Interviewer: What chemical problem does this site on the DUF7888 domain-containing protein from Diaporthe pose?

Designer: A binder must cover exposed hydrophobic groups on strands and loops while accommodating a neighbouring helix rich in polar and charged side chains. All structures and binding outcomes here are computed, not measured.

Interviewer: The target sequence is: MRFFTAATFFLAATAAPVDQSETSASGKLEKRLDPISIAIITGVTSAAAGWATTEGLNTIKGLITDTSSWDRVREQFTQDAVARMAANYNADPSFKGAVCYNMGYMVNDPALRSDIVSLEVTSGKLKADYDCFYLKSGGEFKGNGDGGFANIAADTNNGACGFLASNLLMTCQ

The starting minibinder is: DLEYIKKLKEKAARIPPVVSGFQGMLLAEELKKHLEKTGHEDIIKEMEKELKKLTGGGTELSKENAEKLVEFVEKKLKEKEEQ

Structure prediction before any mutation:
Amino acid sequence: MRFFTAATFFLAATAAPVDQSETSASGKLEKRLDPISIAIITGVTSAAAGWATTEGLNTIKGLITDTSSWDRVREQFTQDAVARMAANYNADPSFKGAVCYNMGYMVNDPALRSDIVSLEVTSGKLKADYDCFYLKSGGEFKGNGDGGFANIAADTNNGACGFLASNLLMTCQ
Amino acid sequence: DLEYIKKLKEKAARIPPVVSGFQGMLLAEELKKHLEKTGHEDIIKEMEKELKKLTGGGTELSKENAEKLVEFVEKKLKEKEEQ
């Protein structure tokens, strides 16, 4: 029997309590501190705004020397955030796909998405805010801004959702 | 042109496998827009045929197939330059 214990570890992303999961595979059964995963898990179970720490993404190097380096930081952050979301579909069986986006968008029905977690990546005075959430069956995301790698990442969950890149349109079955 | 393609190959190589279906299609769209901007409509037509083959007519492009698509376009650009 697995025990899920509510415990709070804050690494500067979200100040909300987070349940700890116990994993028995070759990895350690332990309280794992992953600021991005903590922010996402907390955010999808509440309407609280989330903050990302640069700790997990300080593989980013924290070295912003020009705009192209900042673009790569944002690309890596956004893709890594969605990868973490894709590892957590088991949080709710209704979750069919995942998306993070930093510009304007529409979702057809708020009941067909999870709560939105806002993740912020910063380097000096540079910052970007991403709305991250899951889509449920029938959910539709439409991005209204630029679709570059620095702005959007998503997971279609082995075809549970379809994506039209020209329109930034993602629709889950 | 070829310098952009080199950067795009590096971008494709950085795609985490777990998100590759979406990110691959997004990368293909970026490549198409670049070819439109630089006046390579003939290569776009060939790229779209290759994309349909690589996706099997679907809407997801794996990281591996995105890399193949970029290399396909690079080859076409080099052939055009040599002529």
């Amino acid at each position: 029997m697995r025990f899920f214990t509510a415990a709070t570890f804050f690494l500067a992303a979200t100040a909300a309590p987070v349940d700890q999961s116990e994993t028995s595979a070759s990895g350690k059964l332990e309280k794992r501190l992953d600021p991005i995963s903590i922010a996402i898990i907390t955010g999808v179970t509440s309407a609280a705004a989330g903050w990302a720490t640069t700790e997990g993404l300080n593989t980013i190097k924290g070295l912003i020397t020009d705009t192209s380096s900042w673009d790569r930081v944002r690309e890596q952050f956004t893709q890594d955030a969605v990868a973490r979301m894709a590892a957590n579909y088991n949080a709710d069986p209704s979750f069919k796909g995942a998306v993070c986006y930093n510009m304007g968008y529409m979702v057809n029905d708020p009941a067909l998405r999870s709560d939105i977690v806002s993740l912020e990546v910063t380097s000096g005075k540079l910052k970007a805010d991403y709305d991250c959430f899951y889509l449920k069956s029938g959910g539709e995301f439409k991005g209204n801004g630029d679709g570059g790698f620095a702005n959007i990442a998503a997971d279609t969950n082995n075809g549970a959702c379809g994506f039209l890149a020209s329109n930034l349109l993602m629709t889950c079955q | 042109d070829l310098e952009y393609i080199k950067k795009l190959k590096e971008k494709a190589a950085r795609i985490p496998p777990v998100v590759s279906g979406f990110q691959g299609m997004l990368l293909a769209e970026e490549l198409k827009k670049h070819l439109e901007k630089t006046g390579h409509e003939d290569i776009i037509k060939e790229m779209e045929k290759e994309l349909k083959k690589l996706t099997g007519g679907g809407t997801e492009l794996s990281k591996e197939n995105a890399e193949k698509l970029v290399e396909f376009v690079e080859k076409k650009l080099k052939e055009k330059e040599e002529q």

How do they meet?

Designer: The binder's second helix lays V18 and V19 against the target helix around A83, and F22, Q23, M25, L26 and L27 across the surface around target F149, I152 and F163. Binder K11 and R14 form salt bridges with target E75. Each variant mutates the working design, the best binder so far.

Interviewer: What happens with R14->W, P16->H and Q23->Y?

Designer: The variant comes out behind in the prediction, with no reliable pose. The original residues supply a salt bridge to target E75, packing against Q79 and a hydrogen bond to the A154 backbone. Bulky rings may disturb any of these.

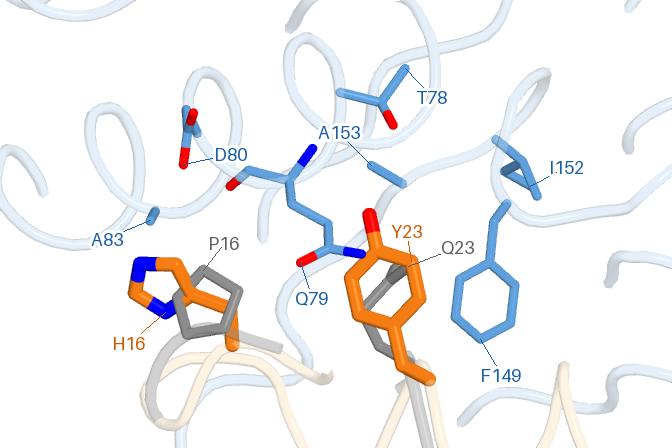
Q23->Y and P16->H near target Q79, F149 and A153, with old side chains gray, new ones orange and target residues blue. Dashes in these pictures mark polar contacts in a single prediction; some don't hold up in repeat predictions, and the text doesn't count them.

Interviewer: And L26->E with E60->M?

Designer: A large predicted loss, and the binder's placement becomes uncertain. Glutamate puts charge where leucine touches target F149 and I152, while methionine cannot reproduce E60's hydrogen bonds to target T156 and G159. Either could matter.

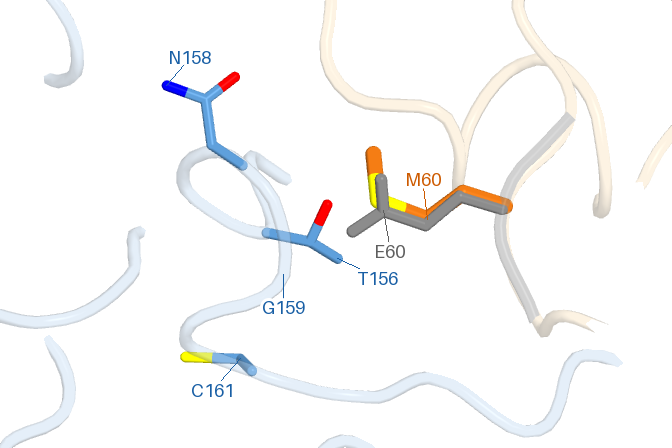
E60->M, overlaid on the earlier pose, near target T156, N158 and G159.

Interviewer: What about V19->N, L26->R and E60->D?

Designer: Predicted affinity is far lower, without a dependable pose. Two hydrophobic contacts turn polar, including V19's with target V82 and A83, and the shorter aspartate may not reach E60's partners.

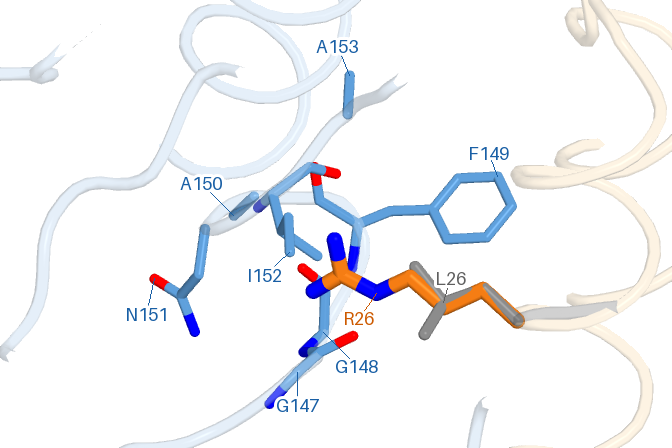
L26->R, overlaid on the earlier pose, near target F149 and I152.

Interviewer: How do V19->P, T59->D and K75->E fare?

Designer: They fall far behind in the prediction, with no trustworthy placement. Binder T59 only grazes the target and binder K75 has no steady contact, so I suspect proline, which can distort the interface helix, though it isn't isolated.

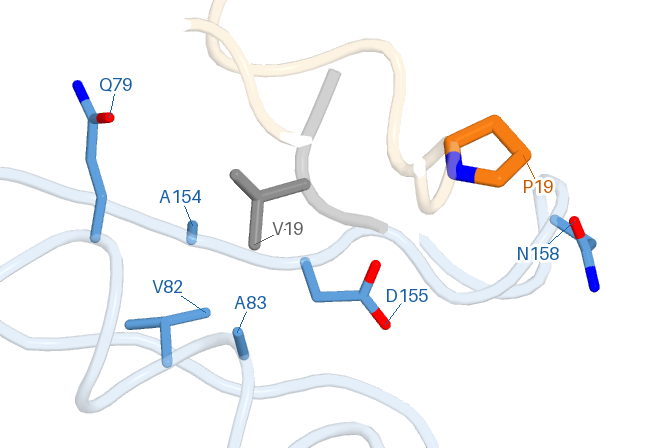
V19->P, overlaid on the earlier pose, near target V82 and A83.

Interviewer: What does F22->R do alone?

Designer: It gives a predicted loss, and no convincing pose emerges. The phenylalanine lies against target I152, A153, A154 and F163, a nonpolar patch that probably offers little compensation for burying a charge.

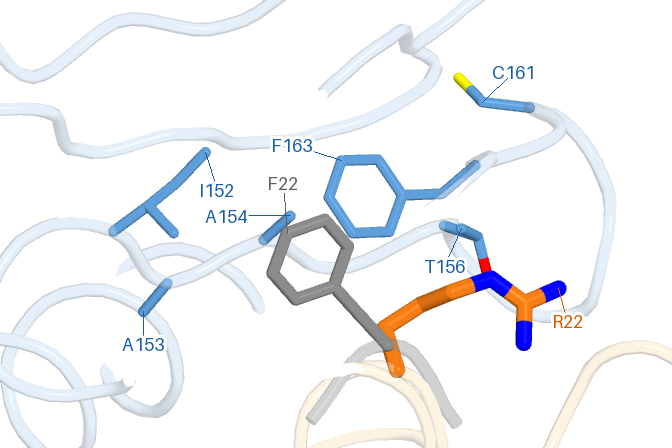
F22->R near target I152, A154 and F163.

Interviewer: And F22->K with Q23->F and E30->T?

Designer: Far inferior by the score, again with uncertain placement. Charge replaces the same ring, and binder positions 23 and 30 give up the side chains that hydrogen-bond to the target backbone at A154 and F149. The starting design remains the working design.

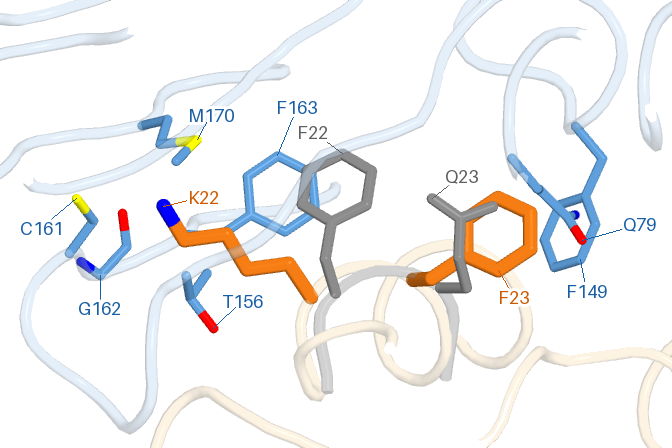
Q23->F and F22->K, overlaid on the earlier pose, near target F149, F163 and M170.

Interviewer: What about L8->M, E30->M and T59->S?

Designer: This variant comes out ahead in the prediction and becomes the working design, with all three mutations. M30 exchanges glutamate's hydrogen bond to the target backbone for packing against G148 and F149. Neither M8 nor S59 touches the target steadily, so extra nonpolar cover from M30 is a plausible but unproven explanation.

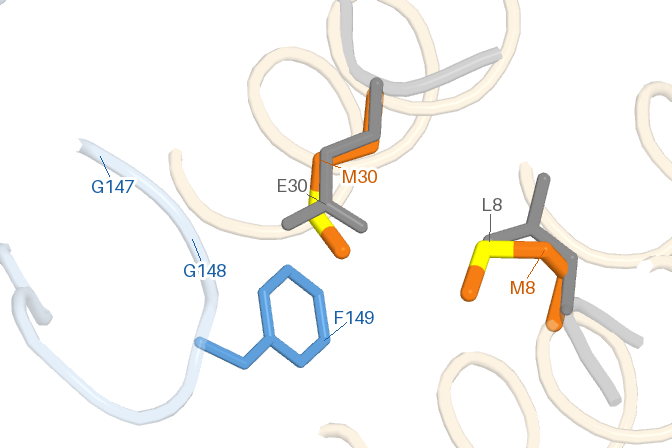
E30->M and L8->M, with target G148 and F149.

Interviewer: What follows from P16->L?

Designer: A large predicted gain, so L16 joins the working design. In the loop before the second helix, proline simply rests on target Q79. Leucine touches Q79 and D80, and its backbone hydrogen-bonds to Q79, plausibly because it has the amide hydrogen that proline lacks. Binder V19 shifts from target A83 toward Q79, and Q23 loses its bond to target A154.

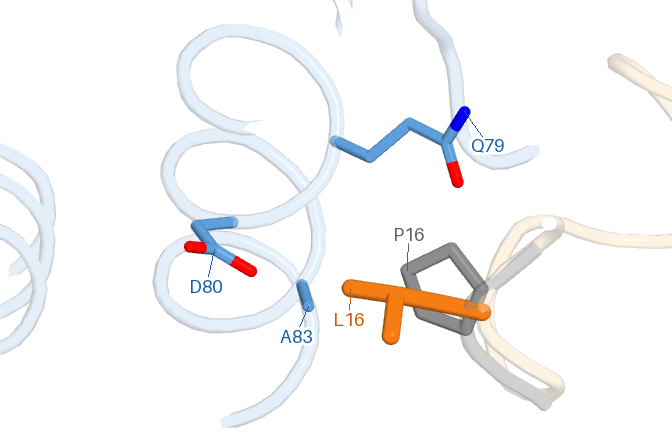
P16->L near target Q79, D80 and A83.

Interviewer: And L26->K?

Designer: Predicted affinity drops sharply. Leucine now sits on target G148 and F149. Lysine keeps F149 and reaches G147, A165 and L168, but finds no salt bridge, so its charge is probably poorly accommodated. Binder E29 and M30 also lose some packing.

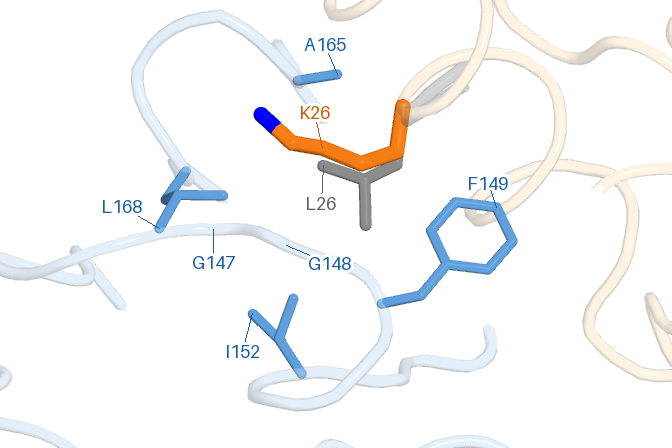
L26->K among target F149, A165 and L168.

Interviewer: How about E10->D, V19->A and L27->F?

Designer: Far behind in the prediction, with no credible pose. Binder E10 has no steady contact to lose. Alanine may leave a gap beside target Q79 and V82, and phenylalanine may crowd target F149.

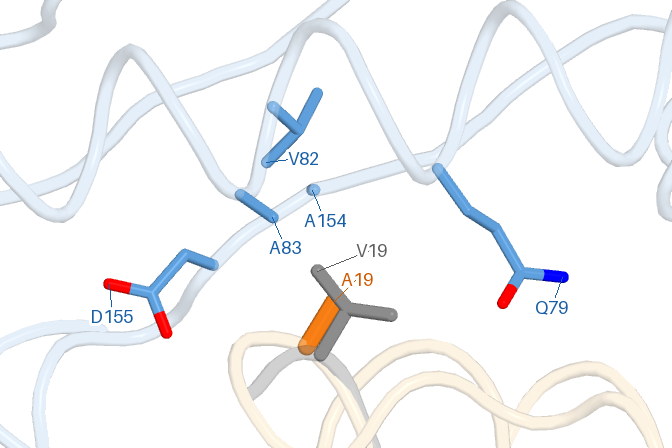
V19->A, overlaid on the earlier pose, near target Q79 and V82.

Interviewer: What do L16->K, V18->T and V19->T give?

Designer: A large predicted loss. K16 retains the backbone bond to target Q79 and adds a salt bridge with D80. However, T18 only brushes target A83, where valine packs, and T19 moves from Q79 toward A83 while keeping V82. A new salt bridge evidently doesn't guarantee a predicted gain.

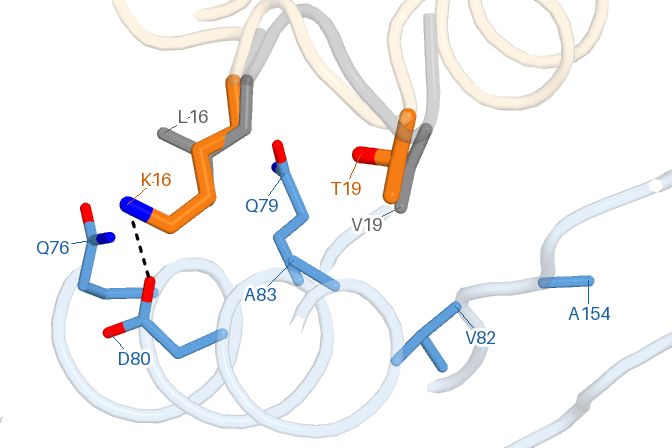
L16->K and V19->T near target Q79, D80 and V82.

Interviewer: And L16->Y, V19->L and L26->V?

Designer: The variant is much inferior by the score. Each position keeps its partners and reaches a further target residue: A83 for Y16, D155 for L19 and F163 for V26. The contacts alone don't explain the result.

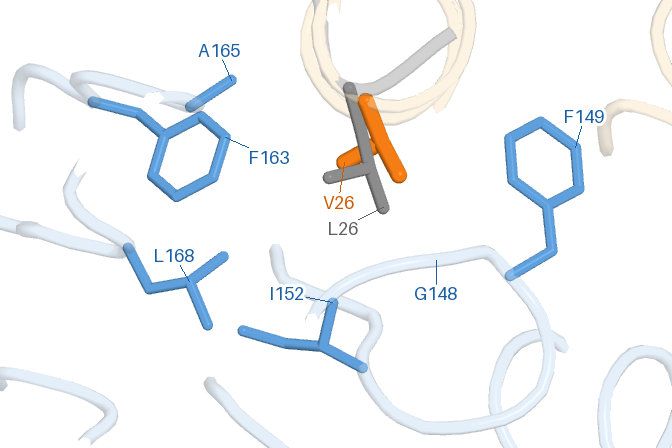
L26->V near target G148, F149 and F163.

Interviewer: What about I15->M with M25->Y?

Designer: Predicted affinity is lower. Binder position 15 still touches target F149, and position 25 still touches F163. With the partners unchanged, a poorer fit of shape is only a guess.

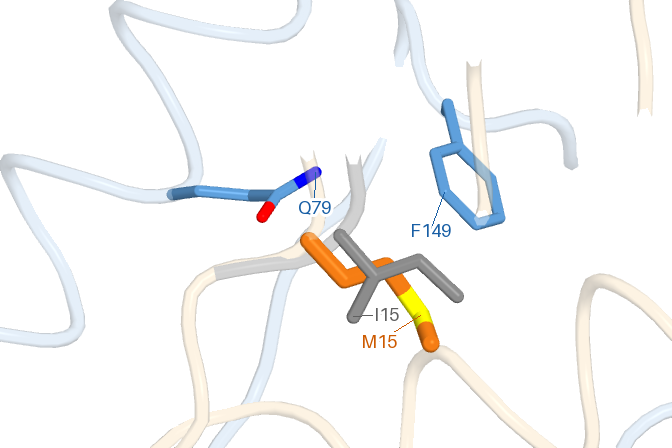
I15->M near target Q79 and F149.

Interviewer: How do I15->V, L16->F and V18->T compare?

Designer: They come out far behind in the prediction. V15 stays on target F149, and F16 keeps leucine's contacts while adding Q76. T18 again loosens from target A83. Both variants containing it suffer large predicted losses, hinting that a hydroxyl is unsuitable there, though other mutations accompany it each time.

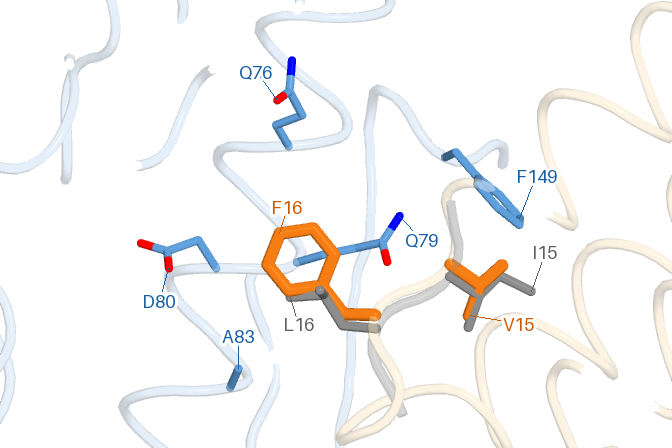
L16->F and I15->V near target Q76, Q79 and F149.

Interviewer: And V19->I, M25->R and M30->F?

Designer: A predicted loss. I19 trades target V82 for A83 and D155, R25 brings charge against F163, and F30 extends to G147. Binder Q23 regains its bond to target A154, while L26 leaves G148. No single cause stands out.

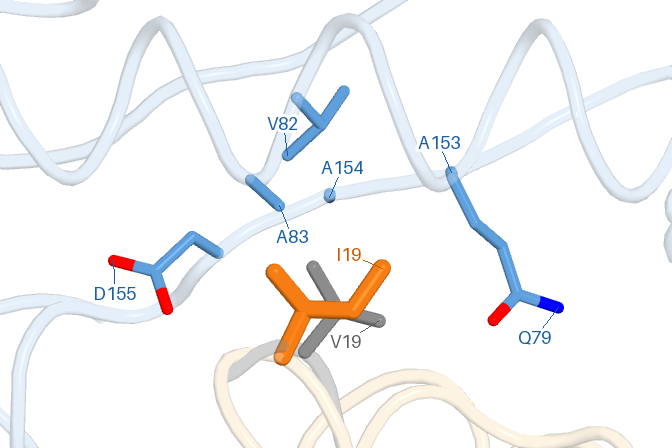
V19->I near target Q79, V82, A83 and D155.

Interviewer: What does L26->Y do?

Designer: Predicted affinity is much lower. Tyrosine keeps target G148 and F149, adds G147, A165 and L168, and hydrogen-bonds to the G148 backbone. Those contacts don't reveal the problem, but as with lysine, a longer side chain with a polar tip may fit this space poorly.

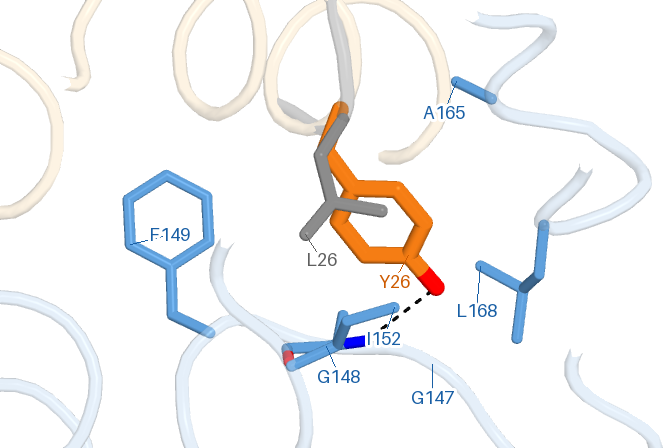
L26->Y among target G148, F149, A165 and L168.

Interviewer: What about V18->I and E29->M?

Designer: Inferior by the score. I18 extends from target A83 to A86, but M29 keeps only A165 of glutamate's partners, losing S166, and binder M30 slips off target G148. The lost packing may outweigh the added contact.

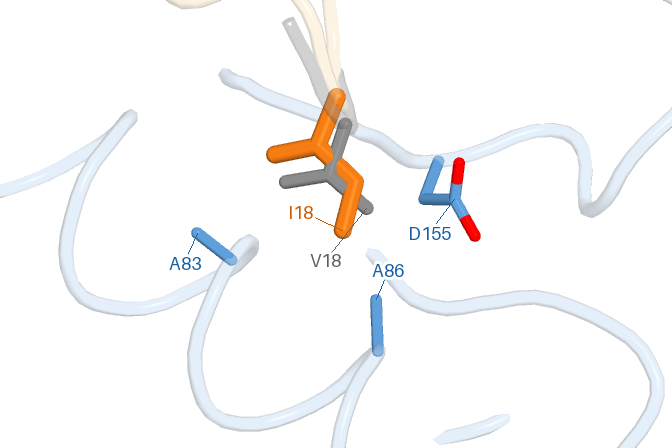
V18->I near target A83, A86 and D155.

Interviewer: And V19->T with E60->K?

Designer: A predicted gain, and both enter the working design. Threonine, similar in shape to valine, preserves packing on target Q79 and V82 and adds a hydrogen bond to Q79. K60 bonds to target N158 in place of T156 and G159. Binder R14 gains a salt bridge with target D66 and a backbone bond to Q79, and V18 reaches D155, although L16 leaves D80. Neither mutation can take sole credit. In the earlier variant with K16 and T18, T19 lacks that hydrogen bond, so its value may depend on its neighbours.

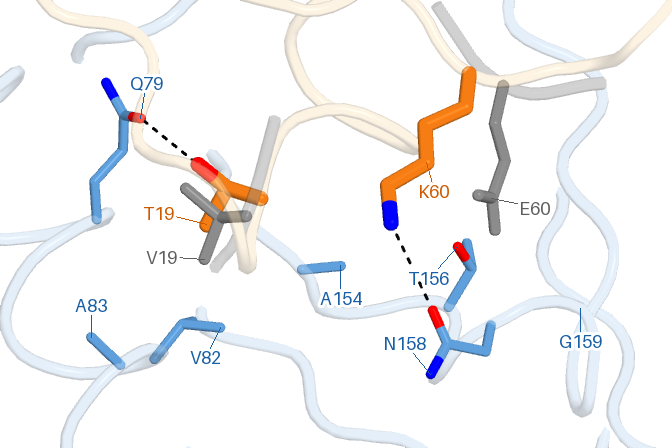
V19->T and E60->K near target Q79, V82, T156 and N158.

Interviewer: Which design is best overall?

Designer: That one, carrying L8->M, P16->L, V19->T, E30->M, T59->S and E60->K. It is far ahead of the start in the prediction, with a confidently modelled interface.

Its sequence is: DLEYIKKMKEKAARILPVTSGFQGMLLAEMLKKHLEKTGHEDIIKEMEKELKKLTGGGSKLSKENAEKLVEFVEKKLKEKEEQ

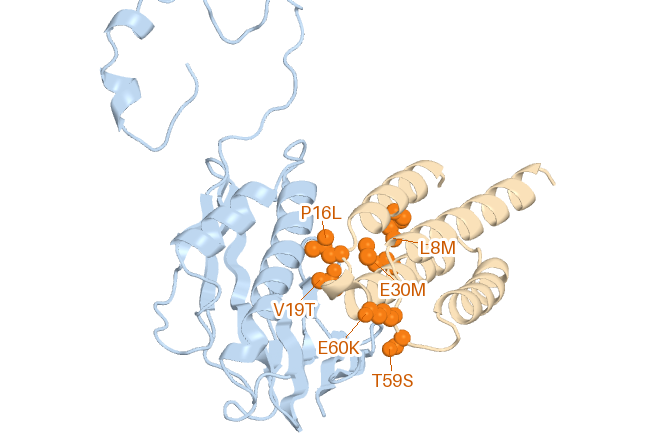
The final complex, with the target pale blue, the binder pale orange and side chains differing from the start as orange spheres.

Interviewer: So what does this target want from a binder?

Designer: The predictions favor nonpolar cover for its hydrophobic surface: binder F22 against target I152, A154 and F163, M25 on F163, and I15, L26, L27 and M30 around F149. Along the target helix, they favor leucine over proline at binder position 16, with a backbone bond to Q79, valine at 18 against A83, and a compact residue at 19, where threonine can both pack and hydrogen-bond.

Polar contacts complete the modelled interface: binder K11 and R14 with target E75, Q23 with the strand backbone, and K60 with N158. These positions, like several of the nonpolar ones, are never varied alone, so their preferences are less certain.

The clearest things to avoid are arginine at binder position 22 and lysine or tyrosine at 26. Threonine at 18 and proline at 19 are also suspect. Above all, the predictions seem to favor side chains that match the local shape and polarity over those that merely touch more of the target.